# Changing a nanobody against ThiS

The target is sulfur carrier protein ThiS from a Verrucomicrobiota bacterium: MTARINGESRTVPDGSTIANLLASFDLPAKNVLVEHNGEPVARDNFSHQTIREDDRIEIISMVAGG

The starting nanobody, numbered sequentially along its chain, is: QVQLVESGGGLVQAGGSLRLSCAASGFTSRNYRLWWYRQAPGKEREWVAAILTLENKIWYADSVKGRFTISRDNAKNTVYLQMNSLKPEDTAVYYCNVEIPTGDGPLVSYWGQGTQVTVSA

Predicted structure:
């Protein structure tokens, strides 16, 4: 299936979760925030929130700002 | 030690208003995400509003859009939830939760103790 991730269309396996997506990018899920179709995804839901055709996903890296 | 203290809960009649506060201390990062969650008896905890502070990006759950407003006072390191047009369905313990970056390490999550909101018909 196809989803739009940080503005770019990308093919993801059917049935992928947010956690699966982050792993496929080799992103450390531990320090990112995710917005899914305009809604924030709680970190506890990364492994339960499924991605569907044409979804919009924004991945936001948190950095220590001091 | 990071501490979050919620306040402002109470008993209010339907149609009324309350303002909840989450006073935060014990961390220096200006970039964090704060959530307001609620949990009614017999139900799972659910988010109602969130703010990402550095970018001032705000989210509301559909059930509260147009009625609840999140705001903050940086001088007091306090985030508020203004709750208007309250309904009996809003009855719950309200919690604040912060997610704070630790450089290259994981985000660290802290919870407050909760404050009871009761909306009578």
């Amino acid at each position: 299936m196809t989803a739009r991730i940080n503005g770019e269309s990308r093919t993801v396996p059917d049935g992928s979760t947010i956690a699966n997506l982050l792993a496929s990018f080799d992103l450390p899920a531990k320090n990112v925030l995710v917005e899914h179709n305009g809604e924030p995804v709680a970190r506890d839901n990364f492994s339960h929130q499924t991605i569907r055709e044409d979804d919009r996903i924004e991945i936001i890296s948190m950095v220590a700002g001091g | 030690q990071v501490q979050l203290v919620e306040s402002g809960g109470g008993l209010v009649q339907a149609g009324g208003s309350l303002r909840l506060s989450c006073a935060a201390s014990g961390f220096t990062s200006r970039n964090y995400r704060l959530w307001w969650y609620r949990q009614a008896p017999g139900k799972e905890r659910e988010w109602v509003a969130a703010i990402l502070t550095l970018e001032n990006k705000i989210w509301y759950a559909d059930s509260v859009k147009g009625r609840f407003t999140i705001s903050r006072d940086n001088a007091k390191n306090t985030v508020y939830l203004q709750m208007n047009s309250l309904k009996p369905e809003d009855t719950a313990v309200y919690y604040c939760n912060v997610e704070i970056p630790t450089g290259d390490g994981p985000l660290v999550s802290y919870w407050g103790q909760g404050t009871q909101v009761t909306v009578s018909a």

All structures and outcomes here are computed predictions, untested by experiment.

## G105L

Q: In the starting design, the first reference, CDR3 residue G105 grazes target K30 and N31. Is binding enhanced by G105L?

A: No, predicted binding is greatly diminished, and no reliable pose emerges. The loop may need glycine's flexibility or small size.

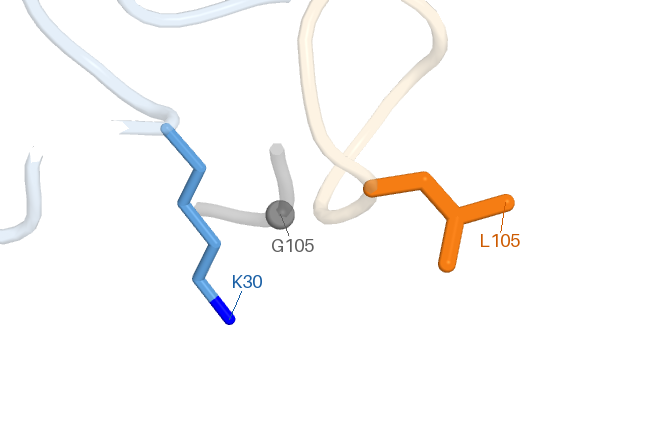
G105L beside target K30, with the old side chain gray, the new one orange and target residues blue. These views use one predicted model apiece and draw its polar contacts as dashes; some don't hold up in repeat predictions, and the text doesn't count them.

## R30N/L107I

Q: R30 in CDR1 has no lasting contact. L107 in CDR3 shares a backbone hydrogen bond with target K30 and meets target N31, L33, R43 and M62. What does R30N/L107I mean for engagement?

A: Probably much weaker engagement, with an uncertain pose. Isoleucine's branching near the backbone could strain CDR3, but either change may be responsible.

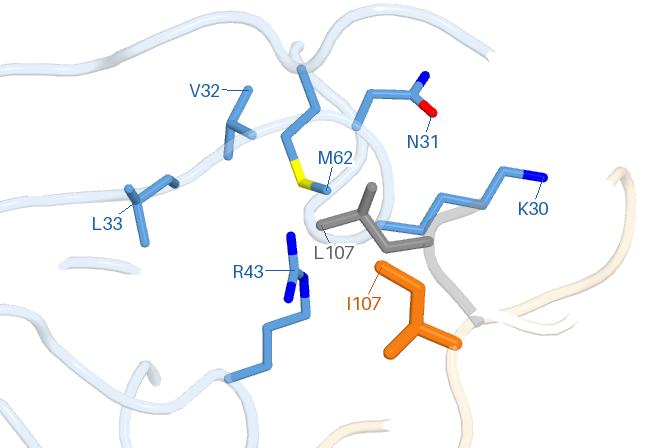
L107I among target K30, N31, L33, R43 and M62.

## Y32V

Q: Y32 in CDR1 only brushes target M62. How does Y32V affect the bound state?

A: The modelled bound state is destabilised and poorly defined. So faint a contact hardly explains this; tyrosine may support the binder's own loops.

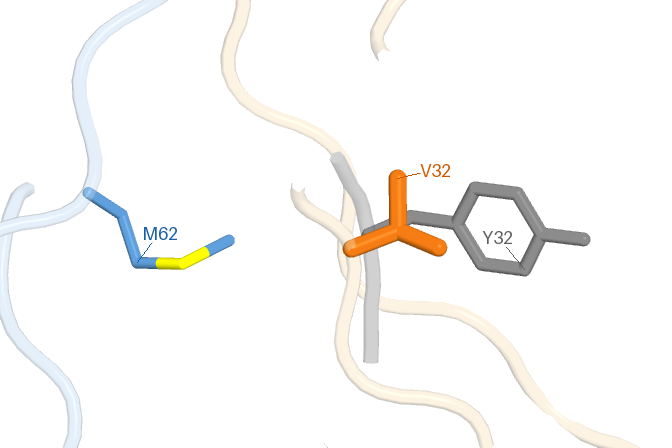
Y32V near target M62.

## E99T

Q: E99 in CDR3 rests against target R43. Is binding enhanced by E99T?

A: No, predicted binding is diminished, with no dependable pose. Shorter, neutral threonine is probably a poorer partner for the positive arginine.

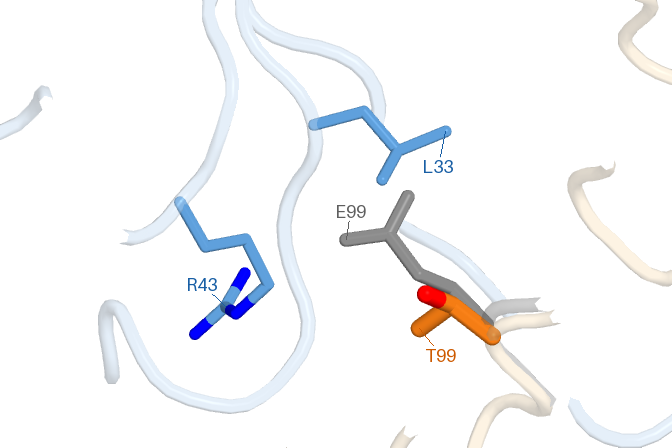
E99T laid onto the reference pose, with target L33 and R43.

## W59L/G103R

Q: W59 in CDR2 hydrogen-bonds to target E35 and lies against E39 and P40. G103 in CDR3 skims target A64. What follows from W59L/G103R?

A: Probably far weaker engagement, without a clear pose. Leucine lacks tryptophan's broad ring and hydrogen-bond donor, though losing the glycine could also matter.

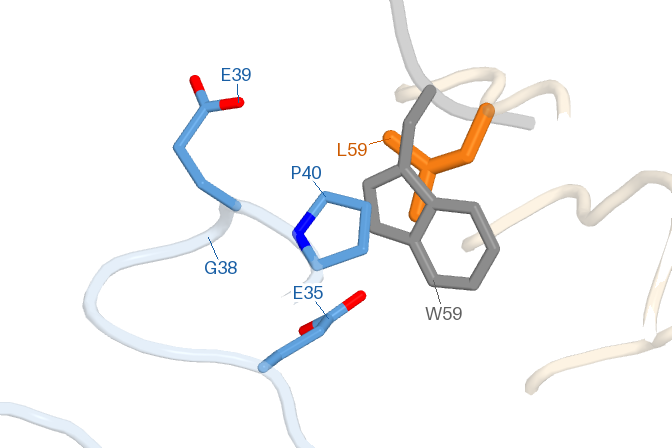
W59L beside target E35, E39 and P40.

## G103I

Q: Binder G103 just reaches target A64. How would you characterise the impact of G103I?

A: The computed bound state is strongly destabilised, and its geometry is uncertain. Both designs replacing this glycine fare badly, suggesting that the loop tolerates little bulk here.

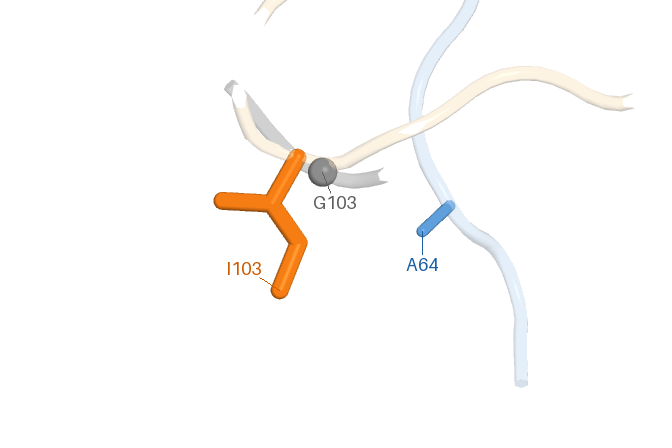
G103I laid onto the reference pose, near target A64.

## Y32W/E99Q

Q: Binder Y32 lightly touches target M62, and binder E99 meets target R43. Does Y32W/E99Q enhance binding?

A: No, expected binding is diminished, and the pose is unresolved. Glutamine, like threonine, removes the charge facing target R43, a plausible cost that cannot be separated from that of Y32W.

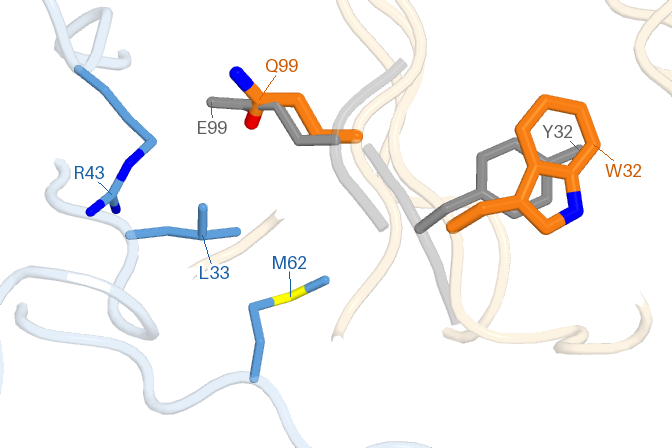
Y32W/E99Q laid onto the reference pose, with target L33, R43 and M62.

## W35Y

Q: W35 in CDR1 covers target P40, V41 and A42. What consequence do you predict for W35Y?

A: Probably weaker engagement, with no trustworthy pose. Tyrosine's smaller ring may cover this nonpolar stretch less well.

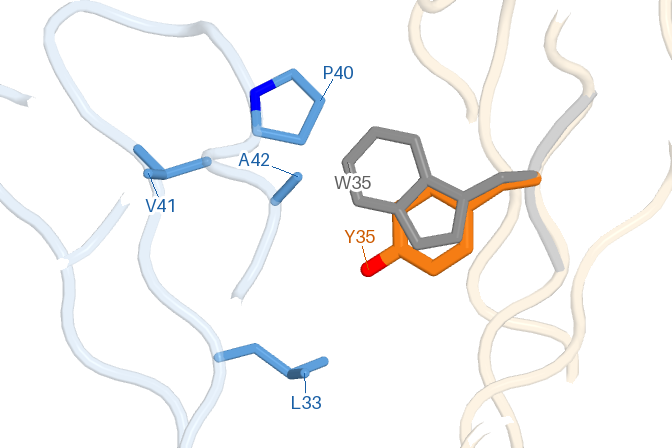
W35Y laid onto the reference pose, with target P40, V41 and A42.

## L107H

Q: Binder L107 hydrogen-bonds to the backbone of target K30 and sits among target N31, L33, R43 and M62. How does L107H affect the bound state?

A: The predicted bound state is destabilised, leaving the binder's placement unclear. A polar ring may suit this partly hydrophobic site poorly.

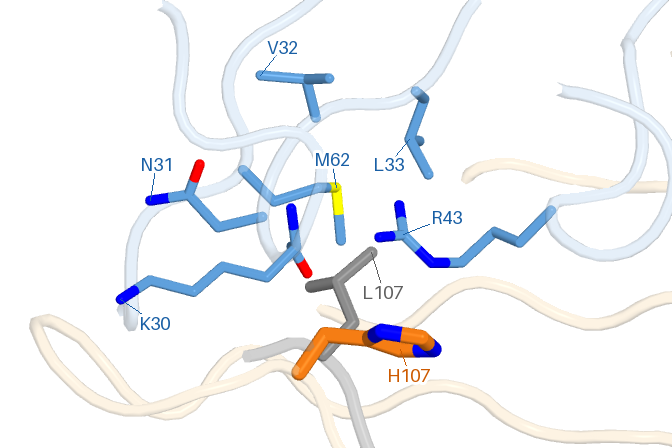
L107H laid onto the reference pose, with target K30, N31, L33, R43 and M62.

## R33I

Q: R33 in CDR1 leans on target L33. Is binding enhanced by R33I?

A: Yes, predicted binding is enhanced, and this design becomes the reference. I33 contacts target L33 and M62, binder W59 gains packing against target L33 and E35, and binder E99 now forms a salt bridge with target R43. A hydrophobic side chain probably suits the leucine and methionine better than a charged one.

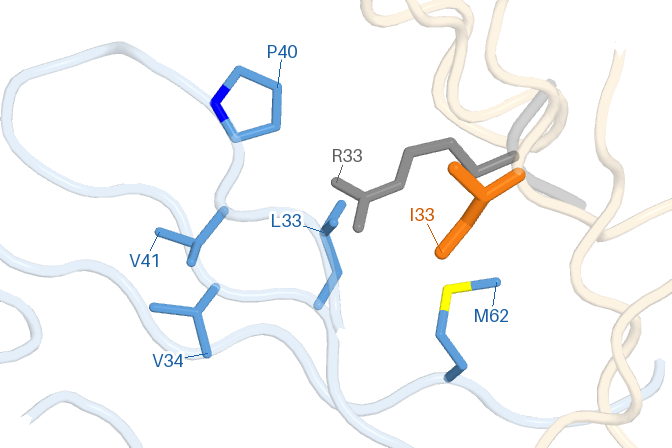
R33I near target L33, P40 and M62.

## E55R

Q: E55 in CDR2 makes no persistent target contact. What does E55R mean for engagement?

A: Probably little change, so the reference stays. R55 finds no steady partner either, which may be why reversing the charge matters little. Binder L107 loses its contact with target N31.

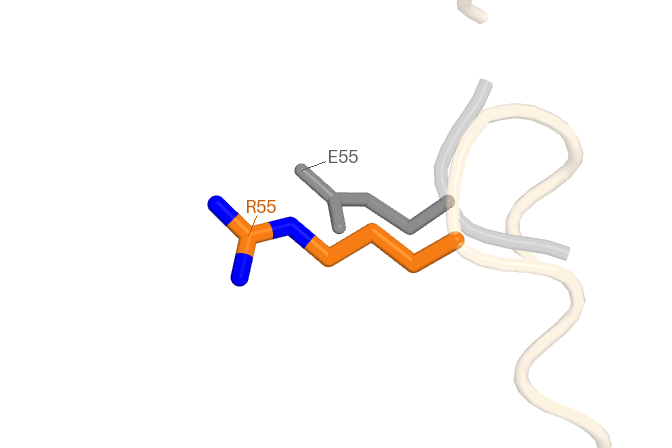
E55R, with no target residue close enough to draw.

## P106V

Q: P106 in CDR3 lies against target K30. How would you characterise the impact of P106V?

A: The modelled bound state is essentially unaltered, and the change is not kept. Valine appears to serve equally well against target K30, although binder I33 loses target M62 and binder L107 loses target N31.

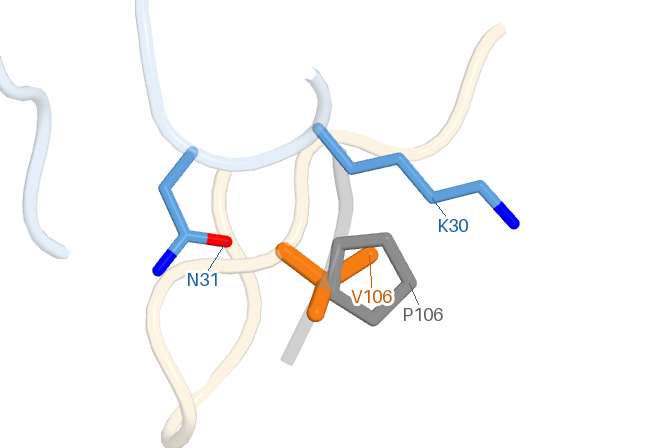
P106V beside target K30 and N31.

## W35Y with I33 present

Q: Binder W35 still spans target P40, V41 and A42. Does W35Y enhance binding in the current reference?

A: No, predicted binding is diminished. Y35 retains only target P40, and binder W59 loses target L33. The result holds in both backgrounds, suggesting that this stretch needs the larger ring.

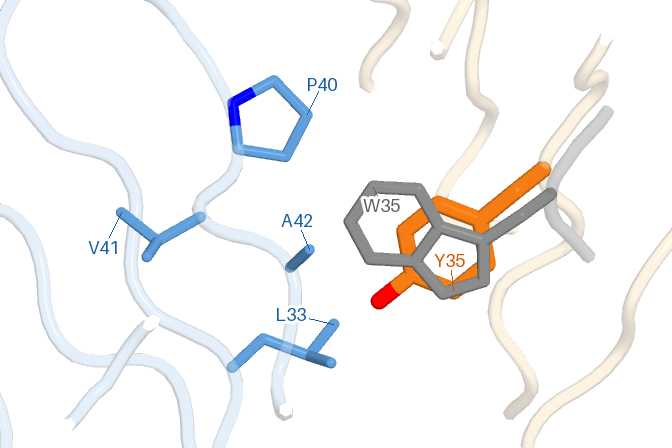
W35Y near target L33, P40, V41 and A42.

## W59R/P101W

Q: Binder W59 contacts target L33, E35, E39 and P40, hydrogen-bonding to E35. P101 in CDR3 meets target M62, V63 and A64. What follows from W59R/P101W?

A: Probably much weaker engagement, with no settled pose. Losing the aromatic surface at 59, crowding the loop at 101, or both could explain it.

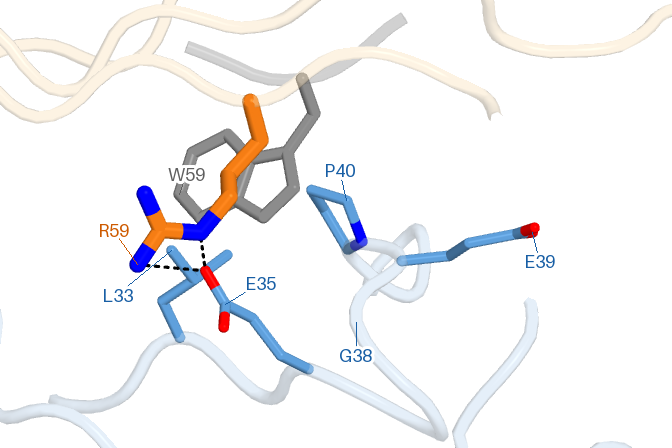
W59R among target L33, E35, E39 and P40.

## L54Y

Q: L54 in CDR2 has no consistent target contact. How does L54Y affect the bound state?

A: The computed bound state is about the same, and leucine stays. Y54 also lacks a steady partner, which probably explains the tolerance. Binder I33 loses touch with target M62.

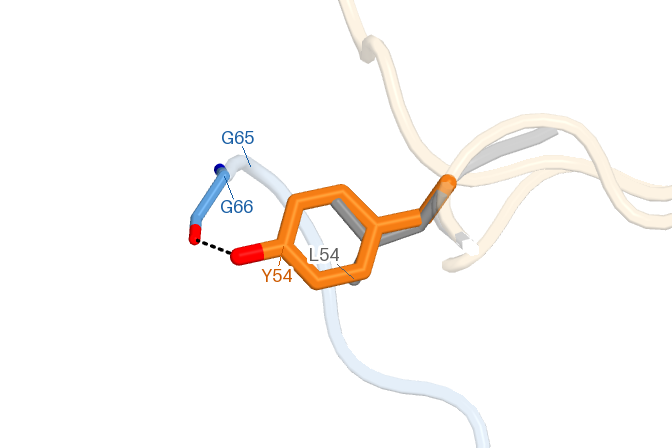
L54Y near target G65 and G66.

## Y32L/I33V

Q: Binder Y32 grazes target M62, while binder I33 contacts target L33 and M62. Is binding enhanced by Y32L/I33V?

A: No, predicted binding is essentially unaltered, and neither change is kept. Both positions retain their contacts, and binder L52 gains target I60. Valine seems to preserve isoleucine's hydrophobic role, though the changes could offset each other.

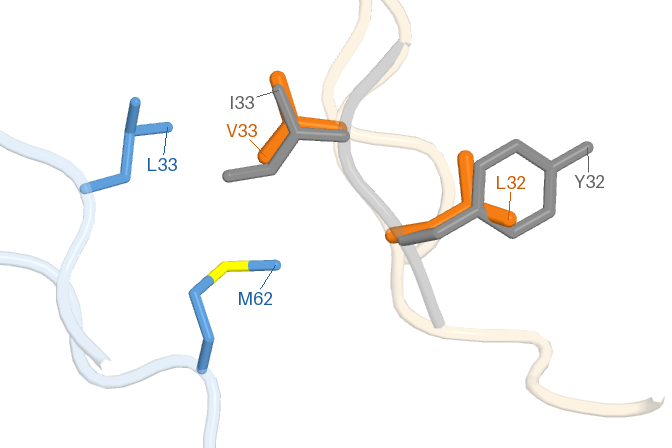
Y32L/I33V beside target L33 and M62.

## I33W

Q: Binder I33 sits against target L33 and M62. What consequence do you predict for I33W?

A: Probably weaker engagement. W33 keeps target L33 but trades M62 for P40. Binder W59 loses target L33, while binder L52 gains target I60. The large ring may disturb the neighbouring packing.

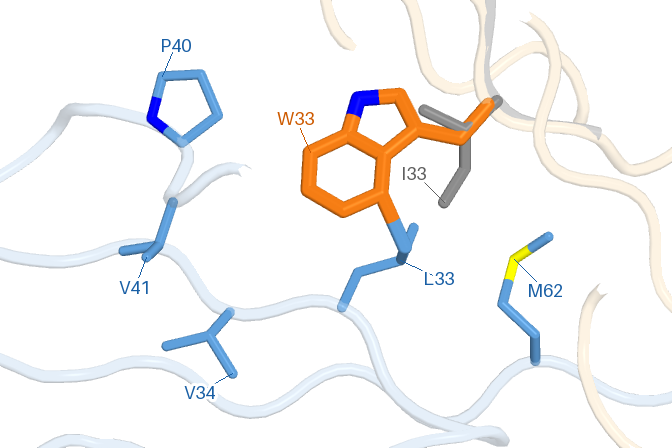
I33W near target L33, P40 and M62.

## L107P

Q: In the reference, binder L107 contacts target N31 and M62 and shares a backbone hydrogen bond with target K30. How would you characterise the impact of L107P?

A: The predicted bound state is greatly stabilised, making R33I/L107P the reference. P107 nestles against target N31, R43 and M62, and binder L54 now reaches target M62, V63 and A64. The backbone hydrogen bond disappears, as does packing of binder P106 against target K30 and of binder W59 against target E35. Proline restricts the backbone and may hold CDR3 in a shape that outweighs these losses.

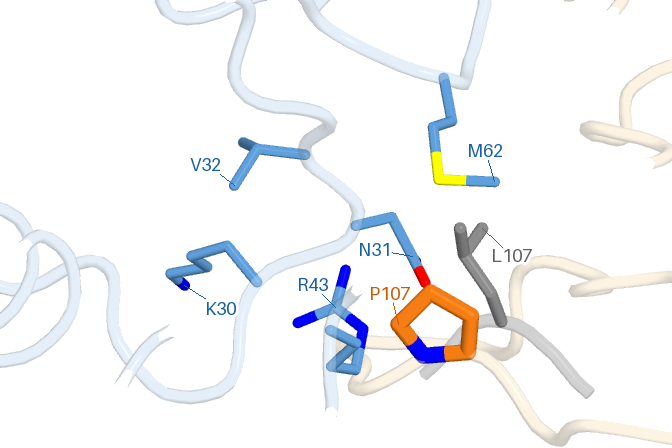
L107P among target K30, N31, R43 and M62.

## I33M/E55R

Q: Binder I33 contacts target L33 and M62, and binder E55 now brushes target I60. Is binding enhanced by I33M/E55R?

A: Yes, predicted binding is enhanced, and both changes are kept. M33 retains only target L33, while R55 lies against target I60. Flexible methionine may fit better, or arginine's long chain may add useful packing. E55R alone is neutral in an earlier reference, but it lacks this contact there, so neither change can take sole credit.

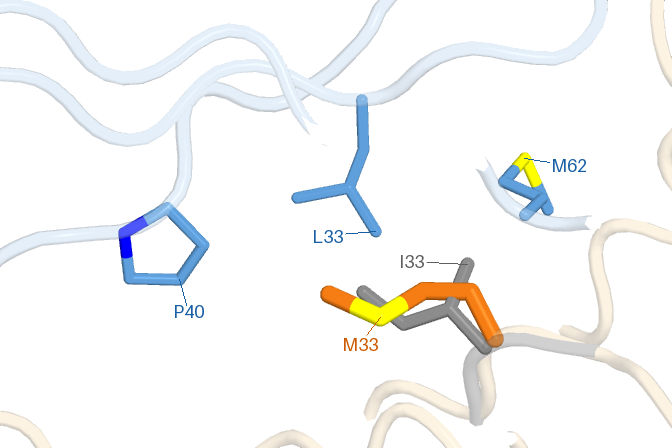
I33M near target L33, P40 and M62.

## R33M/E55R/L107P

The best design overall, predicted to bind far better than the start, is: QVQLVESGGGLVQAGGSLRLSCAASGFTSRNYMLWWYRQAPGKEREWVAAILTLRNKIWYADSVKGRFTISRDNAKNTVYLQMNSLKPEDTAVYYCNVEIPTGDGPPVSYWGQGTQVTVSA

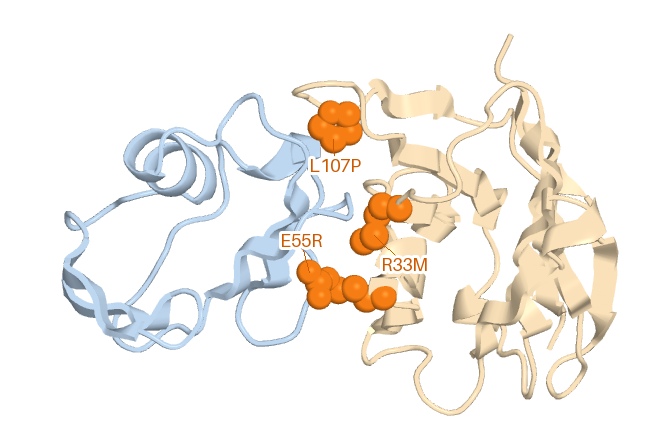
The final complex, with ThiS pale blue, the binder pale orange and the R33M/E55R/L107P side chains as orange spheres.

## What ThiS wants from a binder

The predictions favor hydrophobic cover for target L33, P40 and M62. Binder position 33 suits a nonpolar, nonaromatic side chain such as methionine or isoleucine. Tryptophan is preferred at 35, spanning target P40 to A42, while binder W47 and W59 cover target E39 and P40. Binder L52 and L54 both meet target M62.

Polar partners complete the modelled interface: binder K57 and E99 form salt bridges with target E35 and R43 respectively, and binder W59 hydrogen-bonds to target E35. Binder R55 supplies packing against target I60.

In CDR3, the predictions strongly favor proline at 107. It joins binder P101 against target N31 and M62, while the backbones of binder T102 and G103 hydrogen-bond to target N31.

They disfavor bulk in place of binder G103 or G105, arginine or tryptophan at 33, tyrosine at 35, valine at 32, histidine at 107 and loss of the negative charge at 99. Replacing binder W59 or P101 also looks risky, though that evidence comes only from paired changes.